# Nanobody design against nucleoid-associated protein ENX92_05765

The site on ENX92_05765, a nucleoid-associated protein from Armatimonadota, posed the problem of an exposed β-strand edge. Its backbone offered hydrogen bonds to a partner strand, while the neighbouring sheet and helix mixed small hydrophobic patches with polar and charged side chains. A binder had to satisfy that backbone and fit the surfaces on either side.

Target sequence: MSPGFGGRNPFGALGDLNRLVRQAQKMQEDLQAAQEELEQARITASSGGGAVVATVTGKGRLLDLSIRPEVVDSNDVEMLQDLIVTAVREAQTQAEQHAKKRMEEIAGASGMPPGLF

Starting nanobody: QVQLVESGGGVVQTGDSLMLSCTVSGHTVSTYNTGWFRQTPRKQREFVAAIIRGSSSTIYGNSVKGRFTVSRDNAKNMVYLRMNSLKPEDTAVYFCAVNNSKVVIISDESFYDYWGQGTQVTVSS

Computed backbone of the complex, before any changes:
Amino acid sequence: MSPGFGGRNPFGALGDLNRLVRQAQKMQEDLQAAQEELEQARITASSGGGAVVATVTGKGRLLDLSIRPEVVDSNDVEMLQDLIVTAVREAQTQAEQHAKKRMEEIAGASGMPPGLF
Amino acid sequence: QVQLVESGGGVVQTGDSLMLSCTVSGHTVSTYNTGWFRQTPRKQREFVAAIIRGSSSTIYGNSVKGRFTVSRDNAKNMVYLRMNSLKPEDTAVYFCAVNNSKVVIISDESFYDYWGQGTQVTVSS
């Protein structure tokens, strides 16, 4: 072993830098994969026993809204609005929680030692 | 106690169609979200498609959108996966699974409470 203080052993200092570069590269790759996972994740929430179903991505972007015709009543638009808002809000809330959890898991699984984050 | 049994798997050629069935016993299928997942030996289980409890709303994984269709028959207590334009990369063991959550990450296998044992689909060139 060539023990030494920083800068005095150039091979040791290069070894430390190479480890840091590899860790940073792996973290960048893991973050990119996590972004794709979030975009491919599908979160659904229903209201009114399935009358309205909202689908969002893991980033909370609304992809689809399914409405059962039986709840479309021009004389009670307020109830339809409430059903839609409920479904969309619940799906987006779950998406926020999912995104936070996935980022924390990816950071922990990146090969970085615990305690660096 | 909910039990799920997949059927309809087999060996087909590229471009063929195949329909898988998921028979649900012990509970009414319409009260569950039903998802289809697939597994190859070398990869994590992949979300394929789902149909939402109490509705006709369906969700598809990007790799199968436009080729696969999921549907539910409440009278027979069954869910179907029709697979069109099959490719060799669709080769996998296909599982159906259910959960009864009103808010769920439908594409995440960890949210599914009951699973079938799977049916093999093999697509040859």

All structures and binding outcomes here were computed predictions, not measurements. Residues were numbered sequentially along each chain, without an antibody numbering scheme.

In the starting model, binder CDR3 residues 102 to 107 paired with the target strand from R42 to S46. Binder V103 lay against target A45, E90 and Q94, while CDR2 covered the sheet around target T44 and V53. This design was the first running best, and every replacement below was made in the binder.

Trial 1. F111Y added a hydroxyl to a CDR3 ring that only grazed target Q94. The prediction was essentially unchanged, and the starting design stayed. Tyrosine made the same marginal contact, so its hydroxyl apparently found no useful partner.

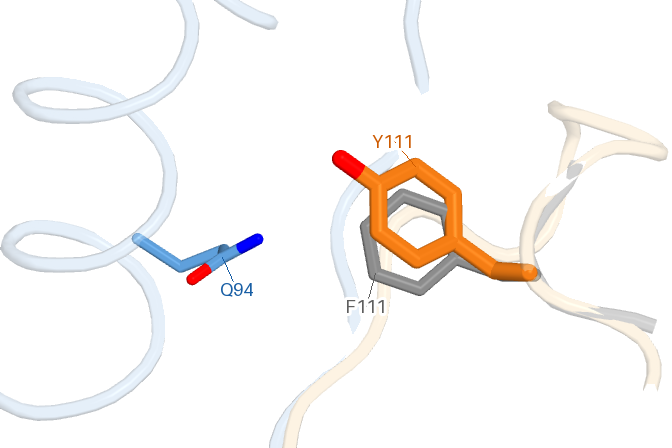
F111Y beside target Q94, with the old side chain in gray, the new one in orange and target residues in blue. Each close-up shows one of several predicted models, with close polar atoms joined by dashes; only those that persist from model to model count as bonds in the text.

Trial 2. K102D and S107T changed both ends of the CDR3 strand. K102 had paired with the backbone of target S46, and S107 had hydrogen-bonded to that of target R42. The pair came out ahead in the prediction and became the running best. D102 kept its pairing. T107 gave up the backbone-to-backbone bond but still hydrogen-bonded to the R42 backbone, and now also rested against that residue. Threonine's extra methyl may have helped, but its effect could not be separated from the charge reversal.

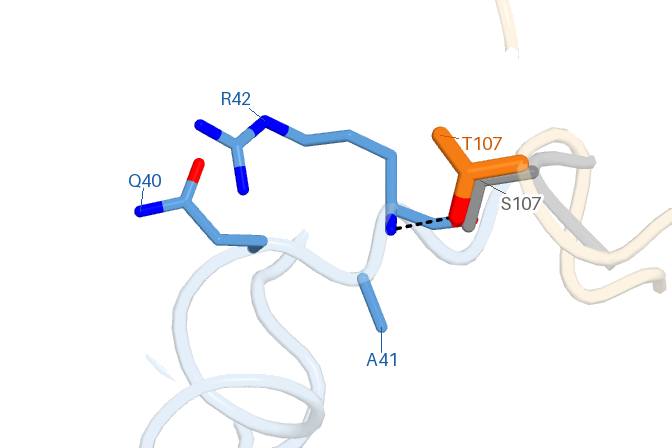
S107T with target Q40, A41 and R42.

Trial 3. T107F put an aromatic ring in place of the threonine that bonded to and leaned on target R42. The modelled interaction got far weaker, and T107 was retained. No reliable bound arrangement emerged. Plausibly, the ring was too bulky for the end of the strand, and it had no polar group to offer the target backbone.

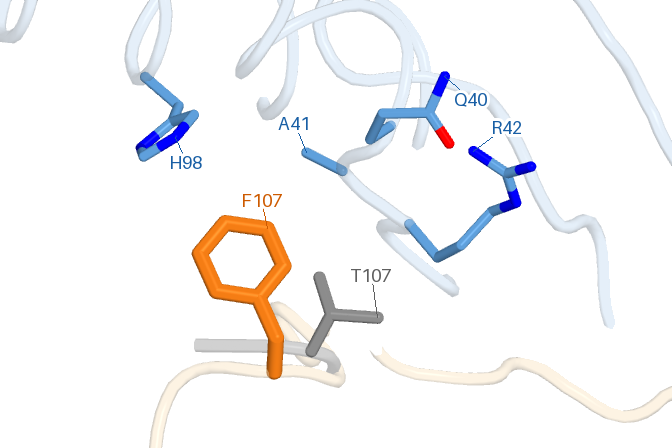
T107F with target Q40, A41, R42 and H98.

Trial 4. S57Y enlarged a CDR2 residue that sat against target V53. It finished level in the prediction and was not kept. Tyrosine touched target V53, D64 and S66 and hydrogen-bonded to T55 and D64. However, binder I59 lost contact with target R42 and T44, and binder framework residue N62 lost its hydrogen bond to target Q40. The gains and losses probably cancelled.

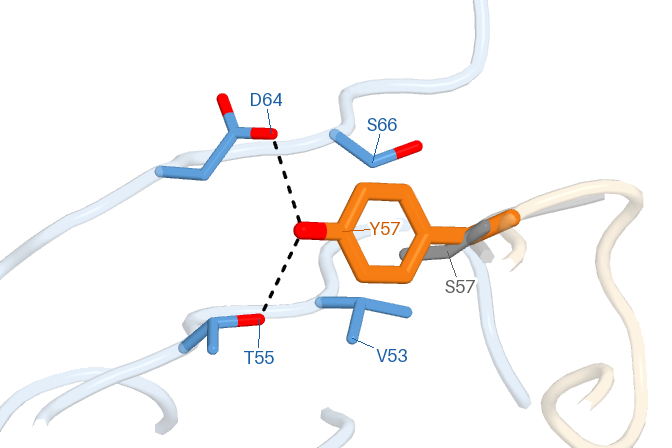
S57Y with target V53, T55, D64 and S66.

Trial 5. V104W and I106S altered the middle of the CDR3 strand. V104 had paired with the backbone of target T44, while I106 paired with R42 and lay across R42 and T44. The replacements were predicted to destabilize the complex greatly and were dropped. Backbone pairing survived, but S106 traded its packing for another hydrogen bond to the R42 backbone. Binder G54, S57 and I59 also lost contacts with target R68, V53 and T44, respectively. Tryptophan's bulk, the missing isoleucine surface, or both may have unseated CDR2.

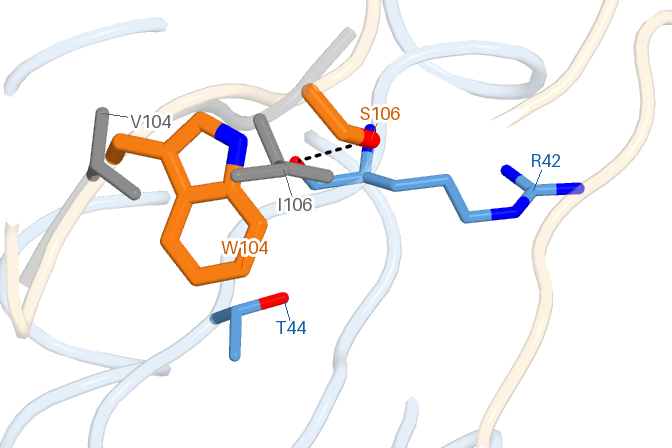
V104W and I106S with target R42 and T44.

Trial 6. I105V and I106L reshaped adjacent isoleucines, the first touching target I43 and H98, the second R42 and T44. This variant came out behind in the prediction and was set aside. V105 added target Q94 and binder T107 reached target A41, but L106 no longer packed against R42. Binder S57 and I59 also slipped off target V53 and T44. Leucine lacks the branch at the β-carbon that favors an extended strand, which may have mattered, though neither replacement was tested alone.

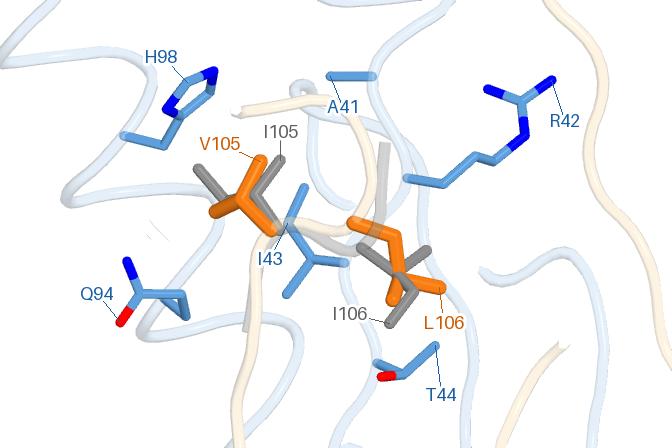
I105V and I106L with target R42, I43, T44, Q94 and H98.

Trial 7. S57A removed the hydroxyl from the serine resting on target V53. The modelled interaction got stronger, and A57 joined the running best. Alanine kept the same contact, so the likely benefit was a better chemical match between its nonpolar methyl and the valine.

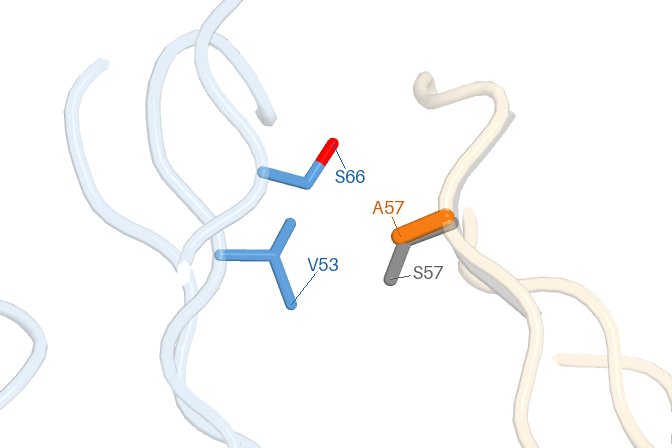
S57A with target V53 and S66.

Trial 8. S56D placed a negative charge at a CDR2 position with no persistent target contact. The prediction hardly moved, so S56 remained. Aspartate found no steady partner either and presumably faced solvent.

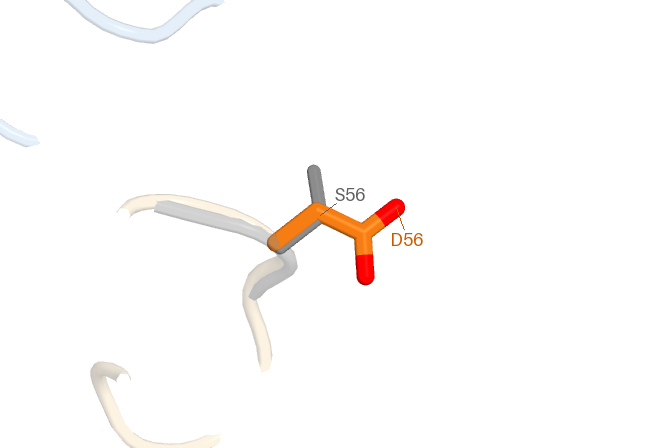
S56D, with no target residue near enough to be drawn.

Trial 9. G54D added a side chain to the CDR2 glycine whose backbone hydrogen-bonded to target R68. Predicted stability stayed about the same, and the replacement was not adopted. Aspartate preserved the backbone bond but showed no salt bridge to the arginine, which may explain why the charge brought no gain.

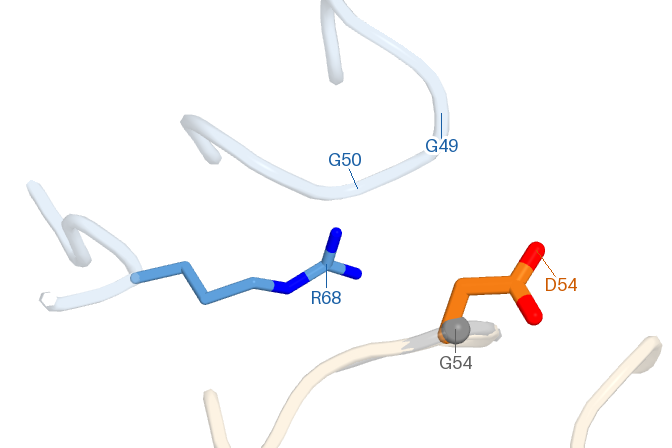
G54D with target G49, G50 and R68.

Trial 10. D102N and D108L removed negative charges from CDR3, where D102 paired with target S46 and D108 brushed target H98. Together they were predicted to destabilize the complex, and both aspartates stayed. N102 and L108 made the same contacts as their predecessors, so the contacts did not explain the loss. An electrostatic effect or the cost of exposing leucine was possible.

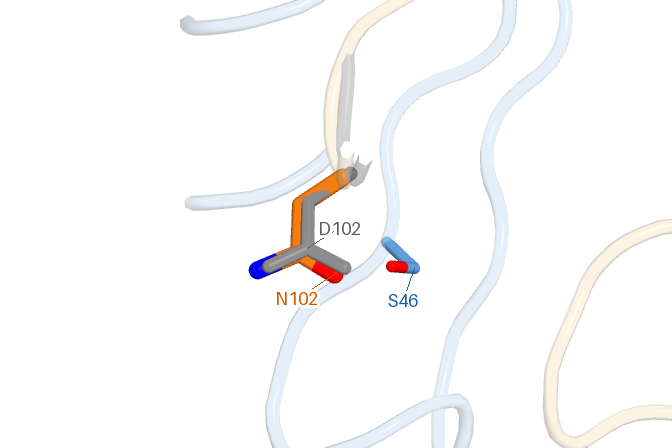
D102N with target S46.

Trial 11. I52V shortened a CDR2 side chain lying on target T44 and V53. The modelled interaction held steady, leaving the running best unchanged. Valine reached both residues, suggesting that isoleucine's extra carbon contributed little.

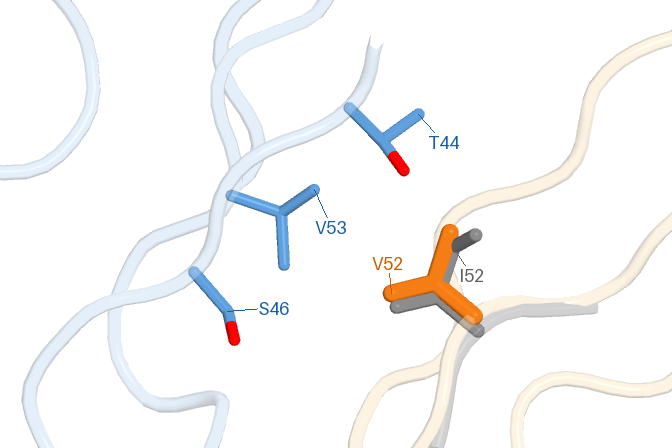
I52V with target T44, S46 and V53.

Trial 12. S101K and I106V changed a serine with no lasting target contact and the isoleucine spanning target R42 and T44. The variant came out neither ahead nor behind in the prediction and was not carried forward. K101 found no partner, while V106 kept the backbone pairing and the packing. Valine, also β-branched and hydrophobic, appeared to be an adequate substitute.

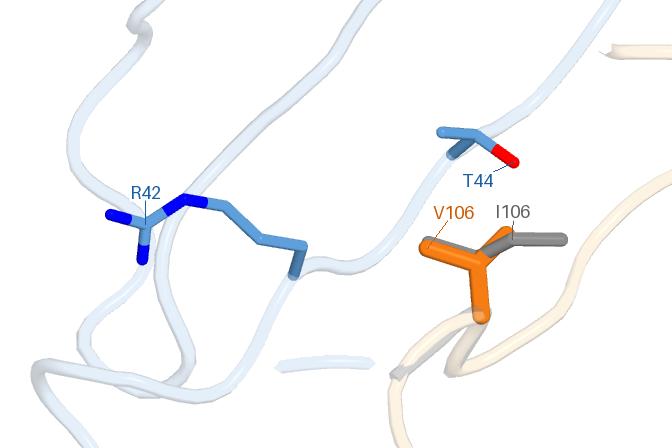
I106V with target R42 and T44.

Trial 13. D102N and I106M replaced the aspartate paired with target S46 and the isoleucine covering target R42 and T44. The design fell far behind in the prediction and was discarded. Both backbone pairings persisted, but methionine packed only against T44. Its flexible, unbranched chain may have supported the strand poorly. D102N had also been present in trial 10, however, and could have shared responsibility.

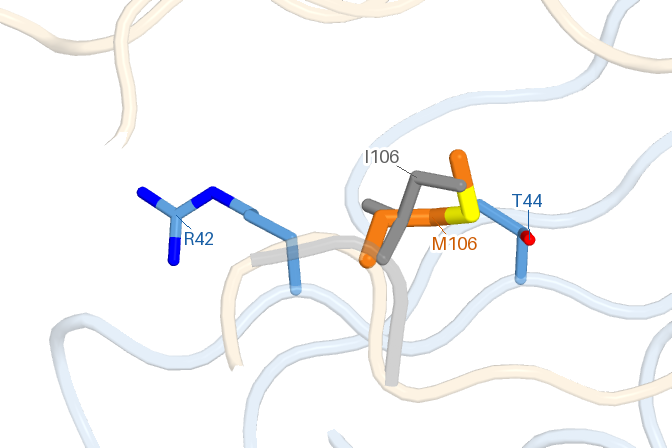
I106M with target R42 and T44.

Trial 14. G54N and F111E changed the glycine bonded to target R68 and the ring at the fringe of target Q94. The combination was predicted to stabilize the complex and became the running best. N54 kept the backbone bond and E111 still only skimmed Q94, so no new contact accounted for the gain. Removing an exposed hydrophobic ring may have helped, but neither replacement was isolated.

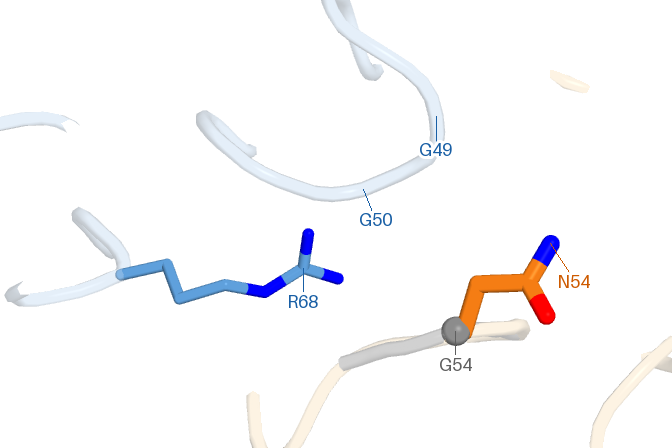
G54N with target G49, G50 and R68.

Trial 15. I105V and I106V trimmed the side chains that touched target I43 and H98 on one side of the strand and R42 and T44 on the other. The prediction showed no clear difference, and both isoleucines stayed. V105 kept its partners, while V106 retained backbone pairing but packed only against T44. Lost R42 packing alone was therefore an unlikely explanation for trials 6 and 13, and β-branching fitted the pattern better.

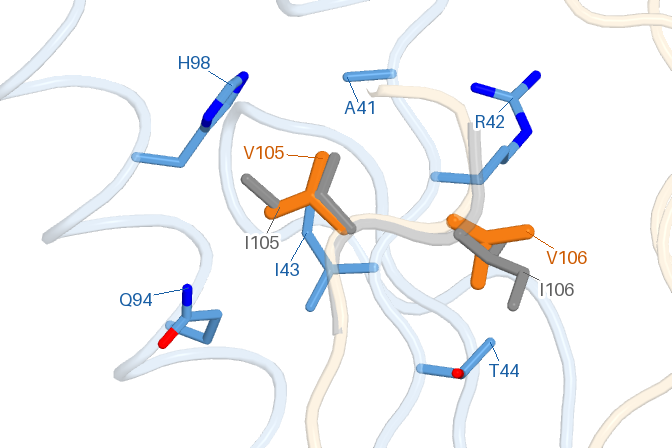
I105V and I106V with target R42, I43, T44 and H98.

Trial 16. T107N substituted an amide for the threonine that touched target R42 and bonded to its backbone. The modelled interaction was about as strong as before, so T107 remained. Asparagine hydrogen-bonded to the backbones of target Q40 and R42 and lay against A41 and R42. The cost of desolvating and ordering the amide may have offset these added contacts.

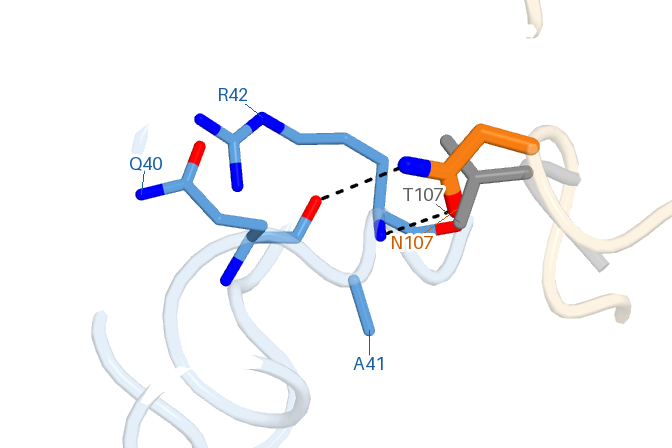
T107N with target Q40, A41 and R42.

Trial 17. S55Y enlarged a CDR2 serine that lightly touched target G50, V53 and S66. A large destabilization was predicted, and serine was kept. Tyrosine pressed against target G50, A51 and R68, while binder N54 lost its backbone hydrogen bond to R68. The ring probably displaced the arginine or shifted CDR2.

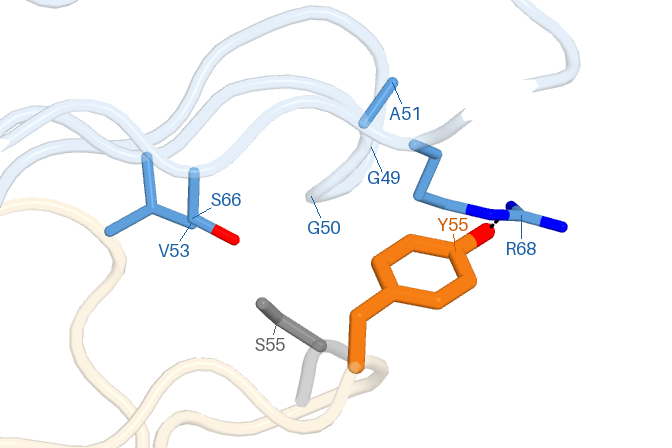
S55Y with target G50, A51, V53, S66 and R68.

Trial 18. N54S and I105V shortened the asparagine whose backbone bonded to target R68 and the isoleucine touching target I43 and H98. The variant roughly tied with the running best in the prediction and was not adopted. Both new residues kept those contacts, although binder D102 lost a side-chain hydrogen bond to target S46. Both positions seemed to tolerate a smaller residue.

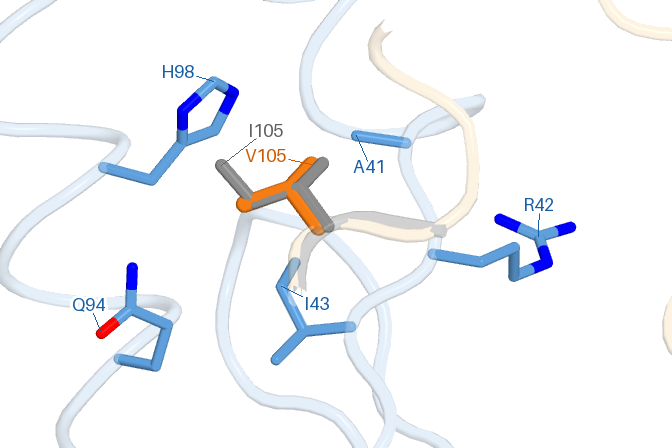
I105V with target I43, Q94 and H98.

The overall best design came from trial 14. It carried G54N, S57A, K102D, S107T and F111E, had a confidently modelled interface, and came out far ahead of the start in the prediction.

Final sequence: QVQLVESGGGVVQTGDSLMLSCTVSGHTVSTYNTGWFRQTPRKQREFVAAIIRNSSATIYGNSVKGRFTVSRDNAKNMVYLRMNSLKPEDTAVYFCAVNNSDVVIITDESEYDYWGQGTQVTVSS

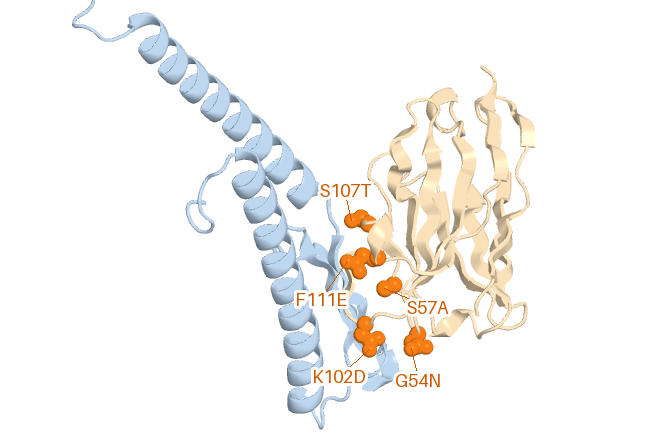
The final complex, with the target in pale blue, the binder in pale orange and side chains that differ from the start as orange spheres.

The predictions favored a CDR3 strand paired with target S46, T44 and R42 through the backbones of binder residues 102, 104 and 106. Hydrophobic side chains flanked this pairing. Binder V103 and either isoleucine or valine at 105 faced the target helix, while position 106 did best with β-branched isoleucine or valine. Position 107 suited a compact polar residue, such as threonine or asparagine, that could bond to the target backbone. Acidic residues at binder positions 102 and 111 belonged to improved designs, though their separate contributions remained unknown.

In CDR2, the predictions favored aliphatic residues at 52 and 59 over the target sheet, alanine at 57 against target V53, and a small residue at 55 that left the backbone of 54 bonded to target R68. They argued against aromatic rings at binder positions 55 and 107. Less certainly, because these replacements came in pairs, they also disfavored tryptophan at 104, serine, leucine or methionine at 106, and removal of the aspartates at 102 and 108. Added contacts brought no predicted benefit when existing CDR2 contacts were lost in exchange.